A binder for the cadherin domain of human protocadherin Fat 4 has to grip a site made mostly of β-strands, where valine, methionine and alanine lie among small polar and charged side chains. The chemical problem is to cover the nonpolar surface without stripping its polar neighbours of water and leaving them unpaired.

Target: DQLSYEVTLSESEPVNSRFFKVQASDKDSGANGEIAYTIAEGNTGDAFGIFPDGQLYIKSELDRELQDRYVLMVVASDRAVEPLSATVNVTVILEDVNDNRPLF

Starting antibody Fv: VH: EVQLVESGGGLVQPGGSLRLSCAASGFTFSDKLIHWVRQAPGKGLEWVGWILASLGATDYADSVKGRFTISADTSKNTAYLQMNSLRAEDTAVYYCARLNQDPAYWGQGTLVTVSS VL: DIQMTQSPSSLSASVGDRVTITCRASQDLEGQLAWYQQKPGKAPKLLIYSASRLQSGVPSRFSGSGSGTDFTLTISSLQPEDFATYYCQQQLSLSRTFGQGTKVEIK

Folding the sequences together gives this model.
């Protein structure tokens, strides 16, 4: 697994759009093959969500003027009695929808 | 309004135990990291540990591993720091906090004094 | 754990001065560095995140720069309310280690 990724999105990308999949593996045991994912930090305004399979999606409408960059810290944990966890950073960069604006 | 309020600090003898509480309001804390950070009198900030209650995951600074345990009660939106085998160097103001811009909140702190 | 070293440990300055504080990490932070301000008797306040991004409500005289292992907090024109202690904090790993702090005092 890589420790960090960068993704660029349009700020107009619709709610519920899927845009990146985080994938952790458990090479030590098939009995511990299920991995739980949480966006543990960086998710200002709960803008993003993550499905049980690691798929990130847009949960709330994005507004580049409020925040144009997120560093999402995703924690992946197995479901053992003493869980083992790994983290990955997903940087989300928002781009402007329309650049035909008049210049000043 | 988001708030974090620490409580449970006080005077305790070396080798004793104390439990601190961090009551969260204005957000559901179970899917957010809650950090404990301490500051000895006249000293800098020292990270103590975190809990992510939704995954049952914790981690600790080496200076407290084996002596401190972080837990949570999600029905009360409250995290706990159980401190055992206390030493004089554990004397500090203890903060609970959300760190980073997501968004950053710190409690007011609670003082723990470990003294004979 | 990632080690964080601040320099200087203290400095004296006058209102209007430009103040620079540095922070060095024991490994590349990939830009995941925050700066906090703490006044006596108060909890720390976030100033800068992601090395250079200003937190909402923080005056523009504060700025952050740097990459890799070396980072700088700059106060372009020191104000009376800026006399405080400043901490850097790495945000790459979940073990959120801090620098030892830099105290900015009135000259």
């Amino acid at each position: 697994d890589q420790l960090s990724y960068e993704v660029t999105l349009s700020e107009s990308e619709p709610v519920n759009s899927r845009f990146f999949k985080v994938q952790a593996s458990d090479k030590d045991s098939g009995a511990n093959g299920e991995i739980a994912y949480t966006i543990a930090e960086g998710n200002t305004g709960d803008a993003f969500g993550i499905f049980p399979d690691g798929q990130l999606y847009i949960k709330s409408e994005l507004d580049r003027e409020l925040q144009d960059r997120y560093v999402l810290m995703v924690v992946a944990s197995d479901r053992a009695v003493e869980p083992l966890s790994a983290t990955v950073n997903v940087t989300v960069i928002l781009e402007d929808v329309n650049d035909n604006r008049p210049l000043f | 309004e988001v708030q974090l309020v620490e409580s449970g600090g006080g005077l305790v003898q070396p080798g004793g135990s104390l439990r601190l509480s961090c009551a969260a309001s204005g957000f559901t804390f179970s899917d957010k990291l809650i950090h404990w950070v301490r500051q000895a009198p006249g000293k800098g900030l020292e990270w103590v540990g975190w809990i992510l209650a939704s995954l049952g995951a914790t981690d600790y600074a080496d200076s407290v591993k084996g002596r401190f345990t972080i837990s949570a009660d999600t029905s009360k939106n409250t995290a706990y720091l159980q401190m055992n085998s206390l030493r004089a160097e554990d004397t500090a103001v203890y903060y609970c906090a959300r760190l980073n811009q997501d968004p950053a909140y710190w409690g007011q702190g609670t003082l723990v004094t470990v003294s004979s | 754990d990632i080690q964080m070293t601040q320099s200087p440990s203290s400095l004296s300055a006058s209102v209007g001065d430009r103040v620079t504080i540095t922070c060095r990490a024991s490994q590349d932070l990939e830009g995941q560095l925050a700066w906090y301000q703490q006044k006596p008797g108060k909890a720390p306040k976030l100033l800068i995140y992601s090395a250079s991004r200003l937190q909402s409500g923080v005056p523009s005289r504060f700025s952050g720069s740097g990459s890799g292992t070396d980072f700088t907090l700059t106060i372009s024109s020191l104000q009376p309310e800026d006399f405080a202690t400043y901490y850097c904090q790495q945000q790459l790993s979940l073990s959120r280690t801090f620098g030892q702090g830099t105290k900015v005092e009135i000259k």

Structures and outcomes here are computational: a prediction, not an assay, decides each verdict. Binder residues carry H: or L: for the heavy or light chain, target residues have no prefix, and numbering is sequential along each chain. Each variant is built on and compared with the reference, the best design up to that point.

At the start, H:L52 and H:L55 cover T38 and V75, and L:L94 rests on M73 and T87. E41 takes a hydrogen bond from H:H35 and a salt bridge from L:R96.

The first variant makes L to R at position H:33 and L to I at position L:92. On this prediction, the pair would make binding far weaker. In the reference, H:L33 lies against A40 and E41 and shares a backbone hydrogen bond with A40, while L:L92 grazes M73 and N89. The variant cannot be placed reliably on the target, so its contacts offer no explanation.

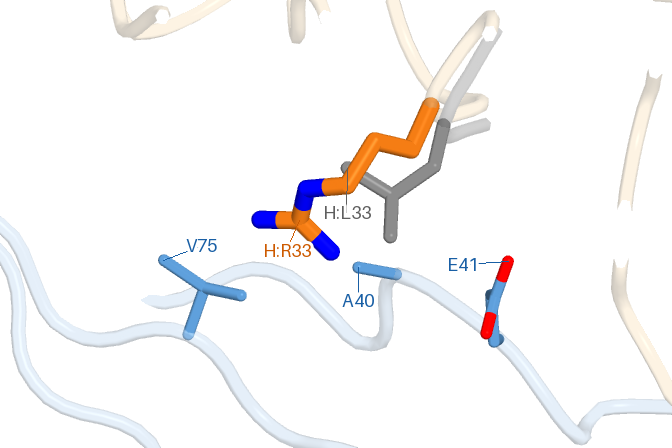
L to R at position H:33 near A40, E41 and V75, with the variant laid onto the earlier pose, the old side chain gray, the new one orange and target residues blue. In every panel, a dashed line is a polar contact in that particular model; some don't hold up in repeat predictions, and the text doesn't count them.

The binder with D to Q at position H:31 is predicted to match the reference. Either side chain only skims T38, I39 and A40, which suggests that the negative charge here contributes little.

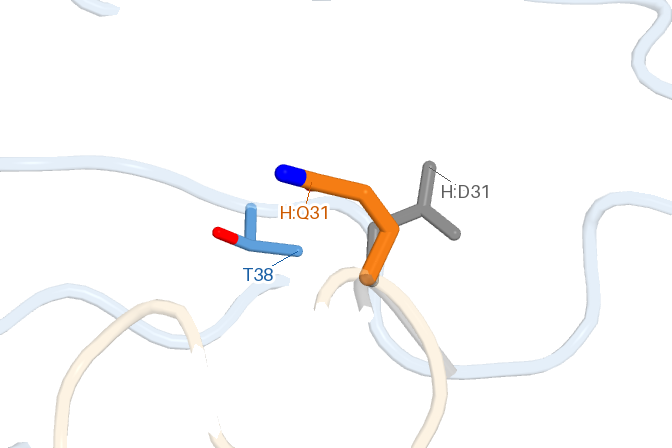
D to Q at position H:31, beside T38.

With Q to N at position L:91, modelled recognition of the target is better. The amide sits on a side chain one methylene shorter, but contact with M73 is marginal before and after, so the contacts do not explain the gain. L:N91 is carried forward.

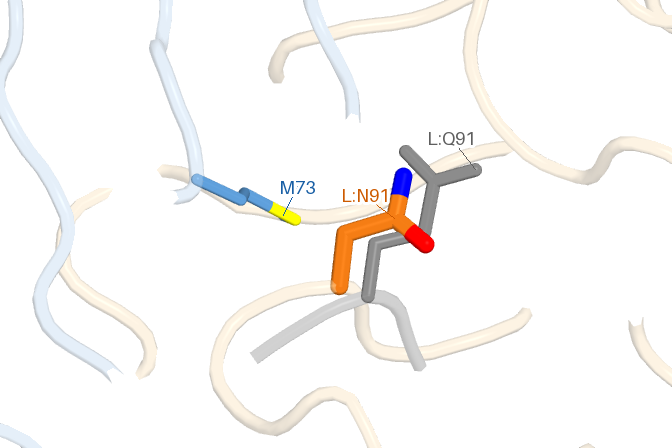
Q to N at position L:91, beside M73.

Bearing L to F at position H:33 and S to G at position L:50, the binder is expected to bind much less strongly. The leucine sits on A40 and E41, whereas the serine only brushes V71. The variant has no dependable placement. Crowding by the phenyl ring is plausible, but cannot be separated from the effect of glycine.

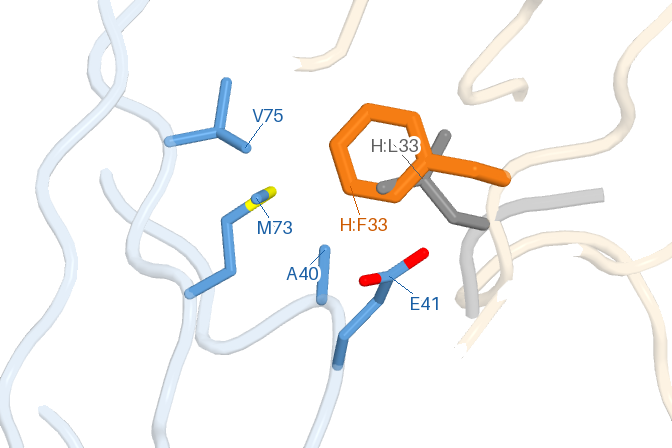
L to F at position H:33, with A40, E41, M73 and V75.

For W to D at position H:50 with D to N at position H:102, the predicted outcome is a loss of affinity. H:D102 lies against N43 and T44 in the reference, and the asparagine hydrogen-bonds to Q67 and, through its backbone, to T44. At H:50, a faint contact with S85 disappears. Replacing a large aromatic ring with a small acid may cost more than the new bonds return.

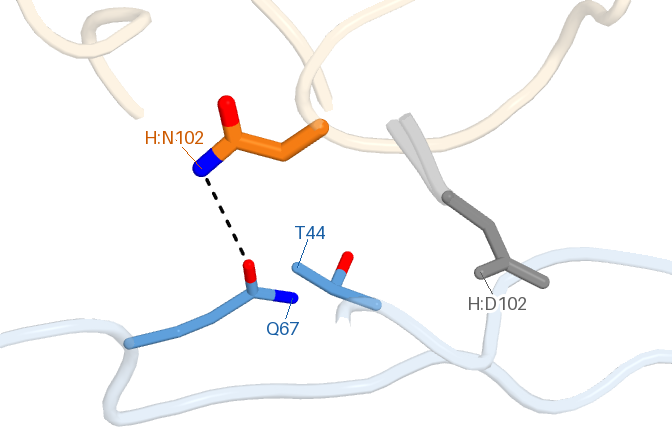
D to N at position H:102, with T44 and Q67 and the old binder laid onto the new pose.

With N to D at position H:100 and L to W at position L:92, computed affinity comes out ahead of the reference. The tryptophan keeps leucine's contact with Q2 and backbone hydrogen bond to N89, and also spreads over S4, V71 and N89, as suits a flat ring on a sheet. H:D100 stays against E41 and adds a hydrogen bond to the G42 backbone, though it brings like charges together. H:L33 loses its backbone bond to A40. Neither substitution is tested alone, and both are carried forward.

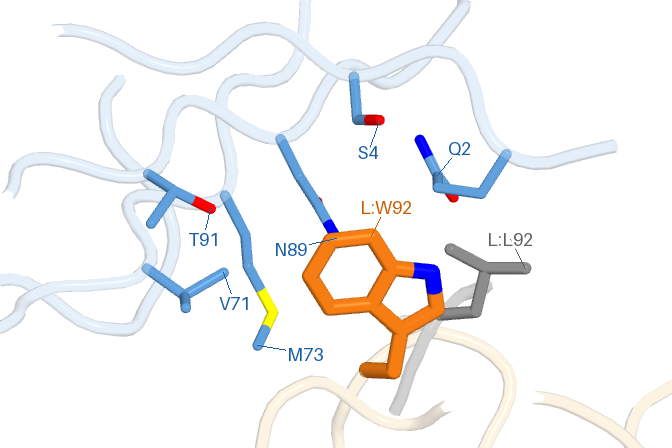
L to W at position L:92, with Q2, S4, V71 and N89.

Next come P to A at position H:103 and A to G at position H:104. On this prediction, they would make binding stronger. Neither position holds a lasting contact with the target, before or after. Nearby H:Q101, however, gains hydrogen bonds from its backbone to E41 and to the backbone of V71, and the H:T58 backbone gains one to S85. H:L33 draws back from A40 and E41, and H:H35 loses its bond to E41. A more flexible CDR-H3 may let the interface settle differently. Both substitutions join the reference.

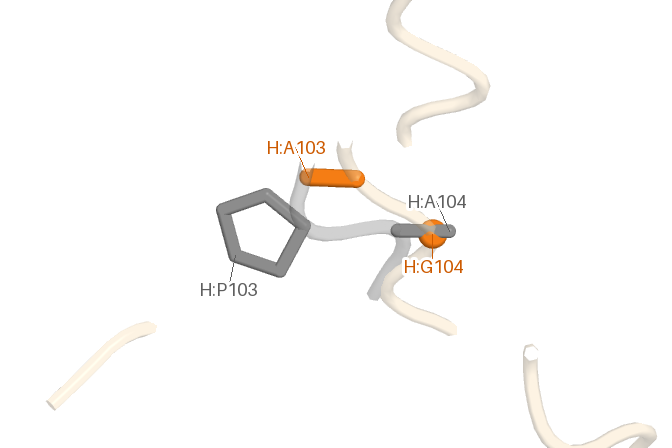
P to A at position H:103 and A to G at position H:104, with the old binder laid onto the new pose and no target residue near enough to draw.

The binder with L to V at position H:33 and E to Q at position L:30 matches the reference in predicted affinity. H:L33 now only grazes A40, as does valine. L:Q30 keeps the hydrogen bond to T91, trades the R69 salt bridge for a hydrogen bond and removes a like charge near E6. Lost attraction and relieved repulsion may cancel. The reference stays.

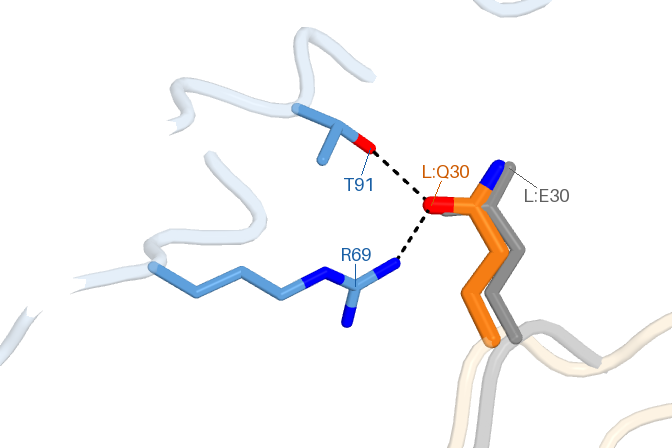
E to Q at position L:30, with R69 and T91.

When E to Q at position L:30 is paired with S to A at position L:95, modelled recognition is intact. The glutamine again hydrogen-bonds to R69 and T91, and neither residue at L:95 engages the target consistently. The salt bridge again looks dispensable, and neither substitution is kept.

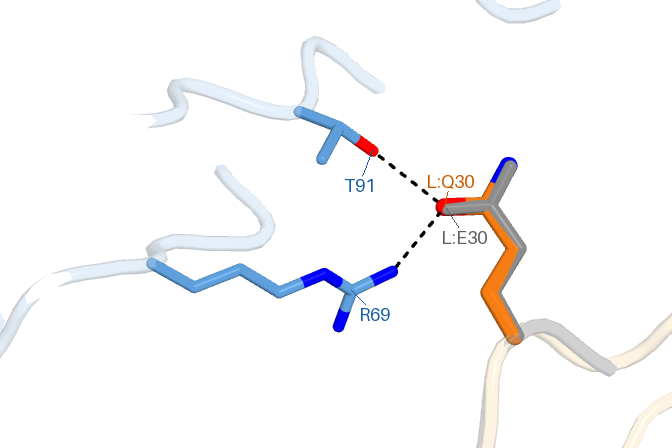
R69 and T91 beside the E to Q substitution at position L:30.

Bearing L to F at position H:33 and L to R at position H:52, the binder is predicted to bind less strongly. The phenylalanine reaches A40 and E41, and the arginine leaves V75 to lie against A40 and hydrogen-bond to its backbone. H:W50 also comes off V75, and H:L55 off T38 and S77. The new contacts apparently cannot replace this nonpolar cover.

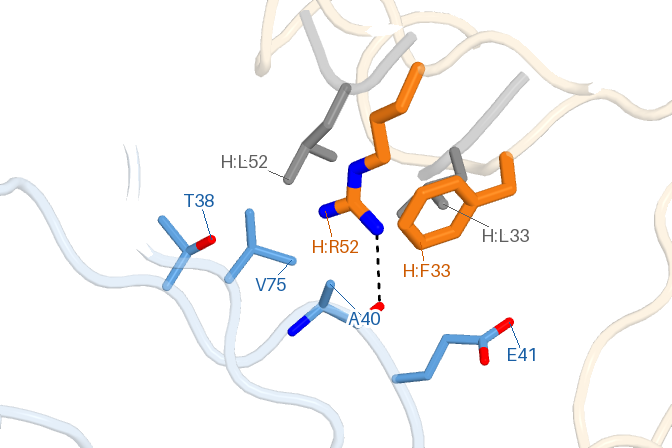
L to R at position H:52 and L to F at position H:33, with T38, A40, E41 and V75.

For L to V at position H:33 with Q to L at position L:32, the prediction is essentially no change in affinity. H:33 remains at the fringe of A40. L:L32 settles against V71, a nonpolar partner that glutamine only skims. This may be offset as H:T58 and H:Q101 lose their backbone bonds to S85 and E41, and H:Q101 leaves M73. The reference is unchanged.

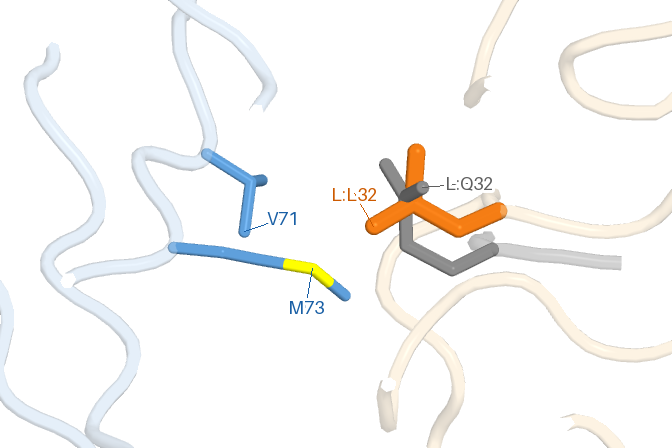
Q to L at position L:32, with V71 and M73.

With Q to H at position L:27 and W to S at position L:92, computed affinity comes out behind the reference. L:27 gives up only glancing contact with D1 and Q2. Serine preserves the backbone bond to N89 but cannot cover Q2, S4, V71 and N89 as the indole does, making it the likelier cause, though it is not isolated.

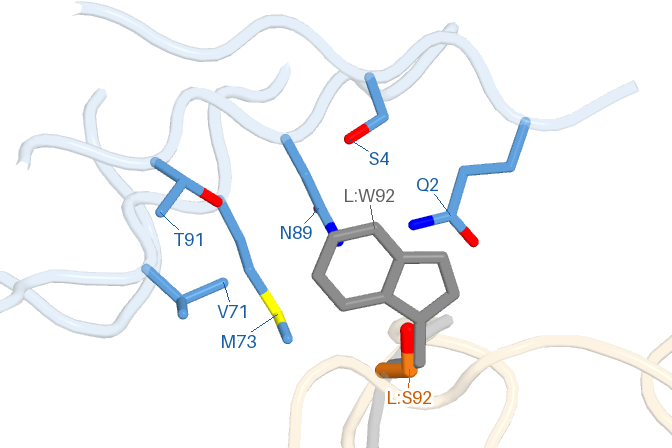
W to S at position L:92, with Q2, S4, V71 and N89.

L to F at position L:94 would, on this prediction, leave binding about the same. Both residues cover M73 and T87, and the ring exchanges E41 for Q2 and V75. Elsewhere the H:T58 and H:Q101 backbone bonds to S85 and E41 go, as does the L:E30 salt bridge. There seems to be room for a larger hydrophobe but no net benefit, and leucine stays.

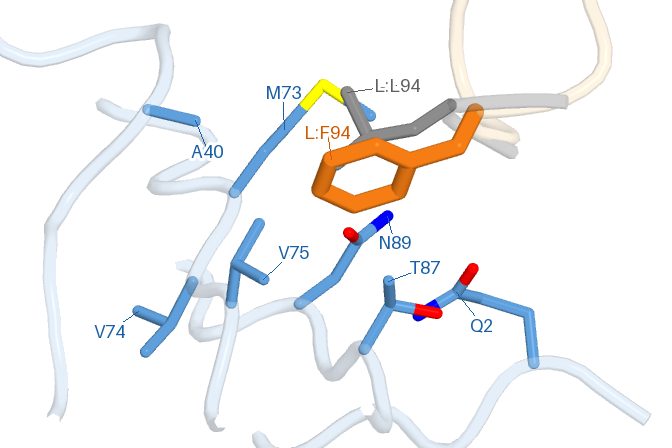
L to F at position L:94, with Q2, M73, V75 and T87.

The binder with L to R at position H:52 and D to Y at position H:100 is predicted to underperform the reference by a wide margin. The substitutions remove a leucine from V75 and an acid from beside E41, and no trustworthy complex emerges. Any relief of repulsion is apparently outweighed, perhaps by charge over a nonpolar patch or by the added bulk.

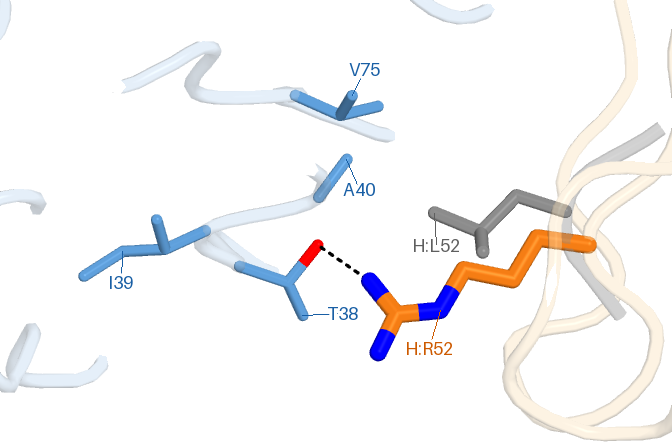
L to R at position H:52, with T38, I39, A40 and V75.

In the variant with L to G at position H:55 and T to I at position H:58, modelled recognition is poorer. H:L55 spans T38, V75 and S77, while glycine hardly reaches S77, and H:L52 shifts from V75 to T38. The H:58 backbone bond to S85 survives, so the missing leucine side chain is the more probable cause.

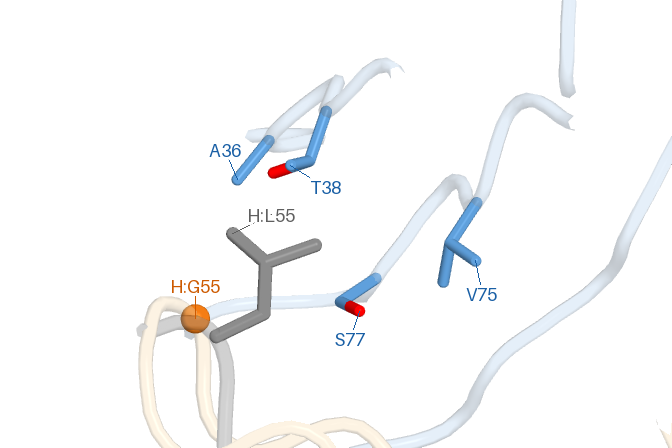
L to G at position H:55, with A36, T38, V75 and S77.

Bearing L to E at position H:55 and Q to L at position H:101, the binder is expected to bind far less strongly. The glutamate hydrogen-bonds to T38 but abandons V75 and S77. H:L101 lies against E41 and M73 without the hydrogen bonds that H:Q101 makes to E41 and V71. Lost nonpolar cover and lost polar pairing may both contribute.

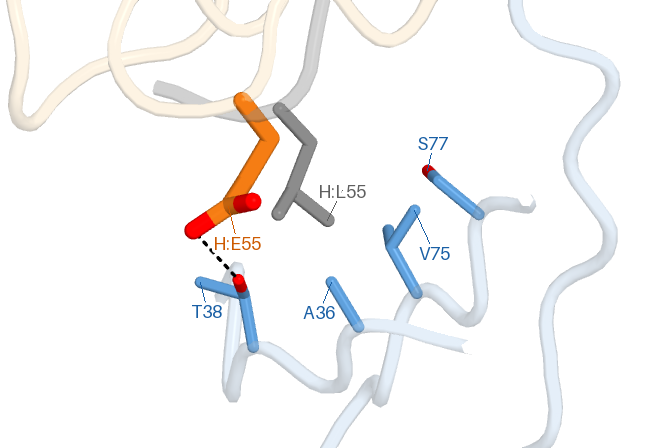
L to E at position H:55, with A36, T38, V75 and S77.

For L to F at position H:99, the predicted outcome is a loss of affinity. Both residues merely brush E41, so the effect is probably indirect, with the larger ring displacing its neighbours. H:L33 returns to A40, H:H35 to E41 and H:L52 to T38, while H:W50 leaves V75 and the H:T58 and H:Q101 backbone bonds to S85 and E41 break.

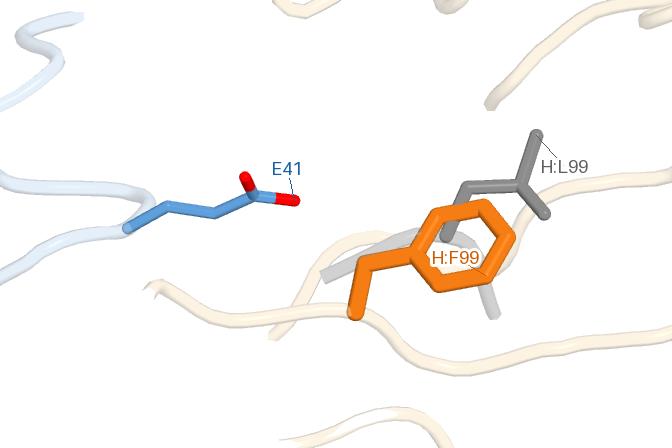
L to F at position H:99, beside E41.

With N to Y at position L:91 and W to T at position L:92, computed affinity comes out far behind the reference. Threonine, like serine, keeps the backbone bond to N89 and loses the broad indole contact. Tyrosine gets no more purchase on M73 than asparagine does. Its bulk may add to the loss, but the contacts do not explain why this drop exceeds that of the serine variant.

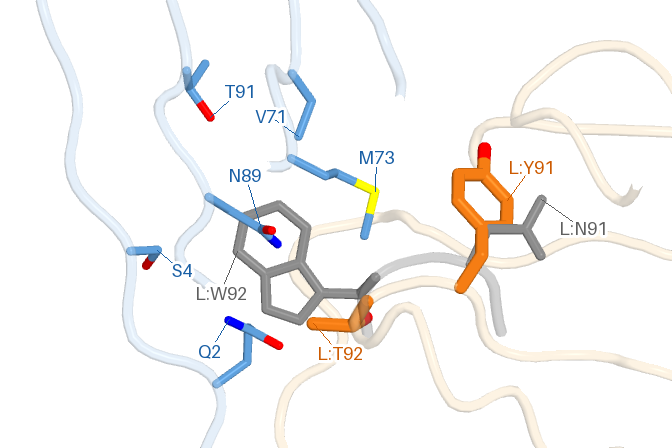
W to T at position L:92 and N to Y at position L:91, with Q2, S4, V71, M73 and N89.

The best design overall carries L:N91, L:W92, H:D100, H:A103 and H:G104, and is predicted to bind far better than the start.

Final design: VH: EVQLVESGGGLVQPGGSLRLSCAASGFTFSDKLIHWVRQAPGKGLEWVGWILASLGATDYADSVKGRFTISADTSKNTAYLQMNSLRAEDTAVYYCARLDQDAGYWGQGTLVTVSS VL: DIQMTQSPSSLSASVGDRVTITCRASQDLEGQLAWYQQKPGKAPKLLIYSASRLQSGVPSRFSGSGSGTDFTLTISSLQPEDFATYYCQQNWSLSRTFGQGTKVEIK

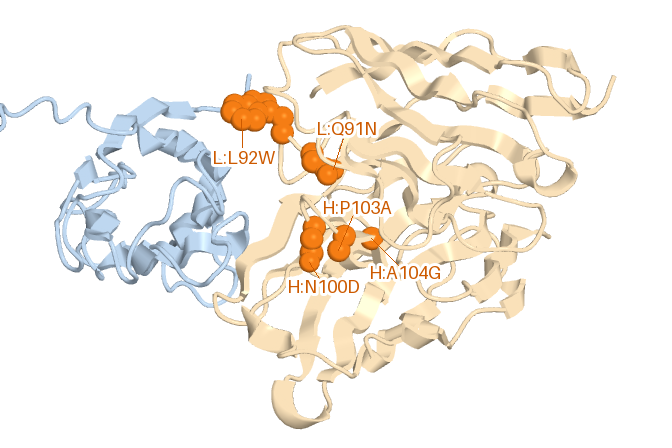
The final complex, with the target pale blue, the binder pale orange and side chains that differ from the start as orange spheres.

The predictions favor nonpolar cover on two parts of this site: a broad aromatic at L:92 over Q2, S4, V71 and N89, and hydrophobes at H:50, H:52 and H:55 around V75. Leucine or phenylalanine at L:94 serves for M73 and T87. Polar partners complete the interface, with L:R96 pairing with E41 and H:Q101 hydrogen-bonding to E41 and the V71 backbone. Residues with little direct contact matter too: asparagine is favored at L:91, leucine over phenylalanine at H:99, and the alanine and glycine pair at H:103 and H:104. Glutamine at H:31 or L:30 and valine at H:33 appear tolerated.

The predictions disfavor small polar residues at L:92, charge or lost side-chain bulk around V75, and arginine or phenylalanine at H:33. Those warnings come from paired substitutions, so each is an inference about its position.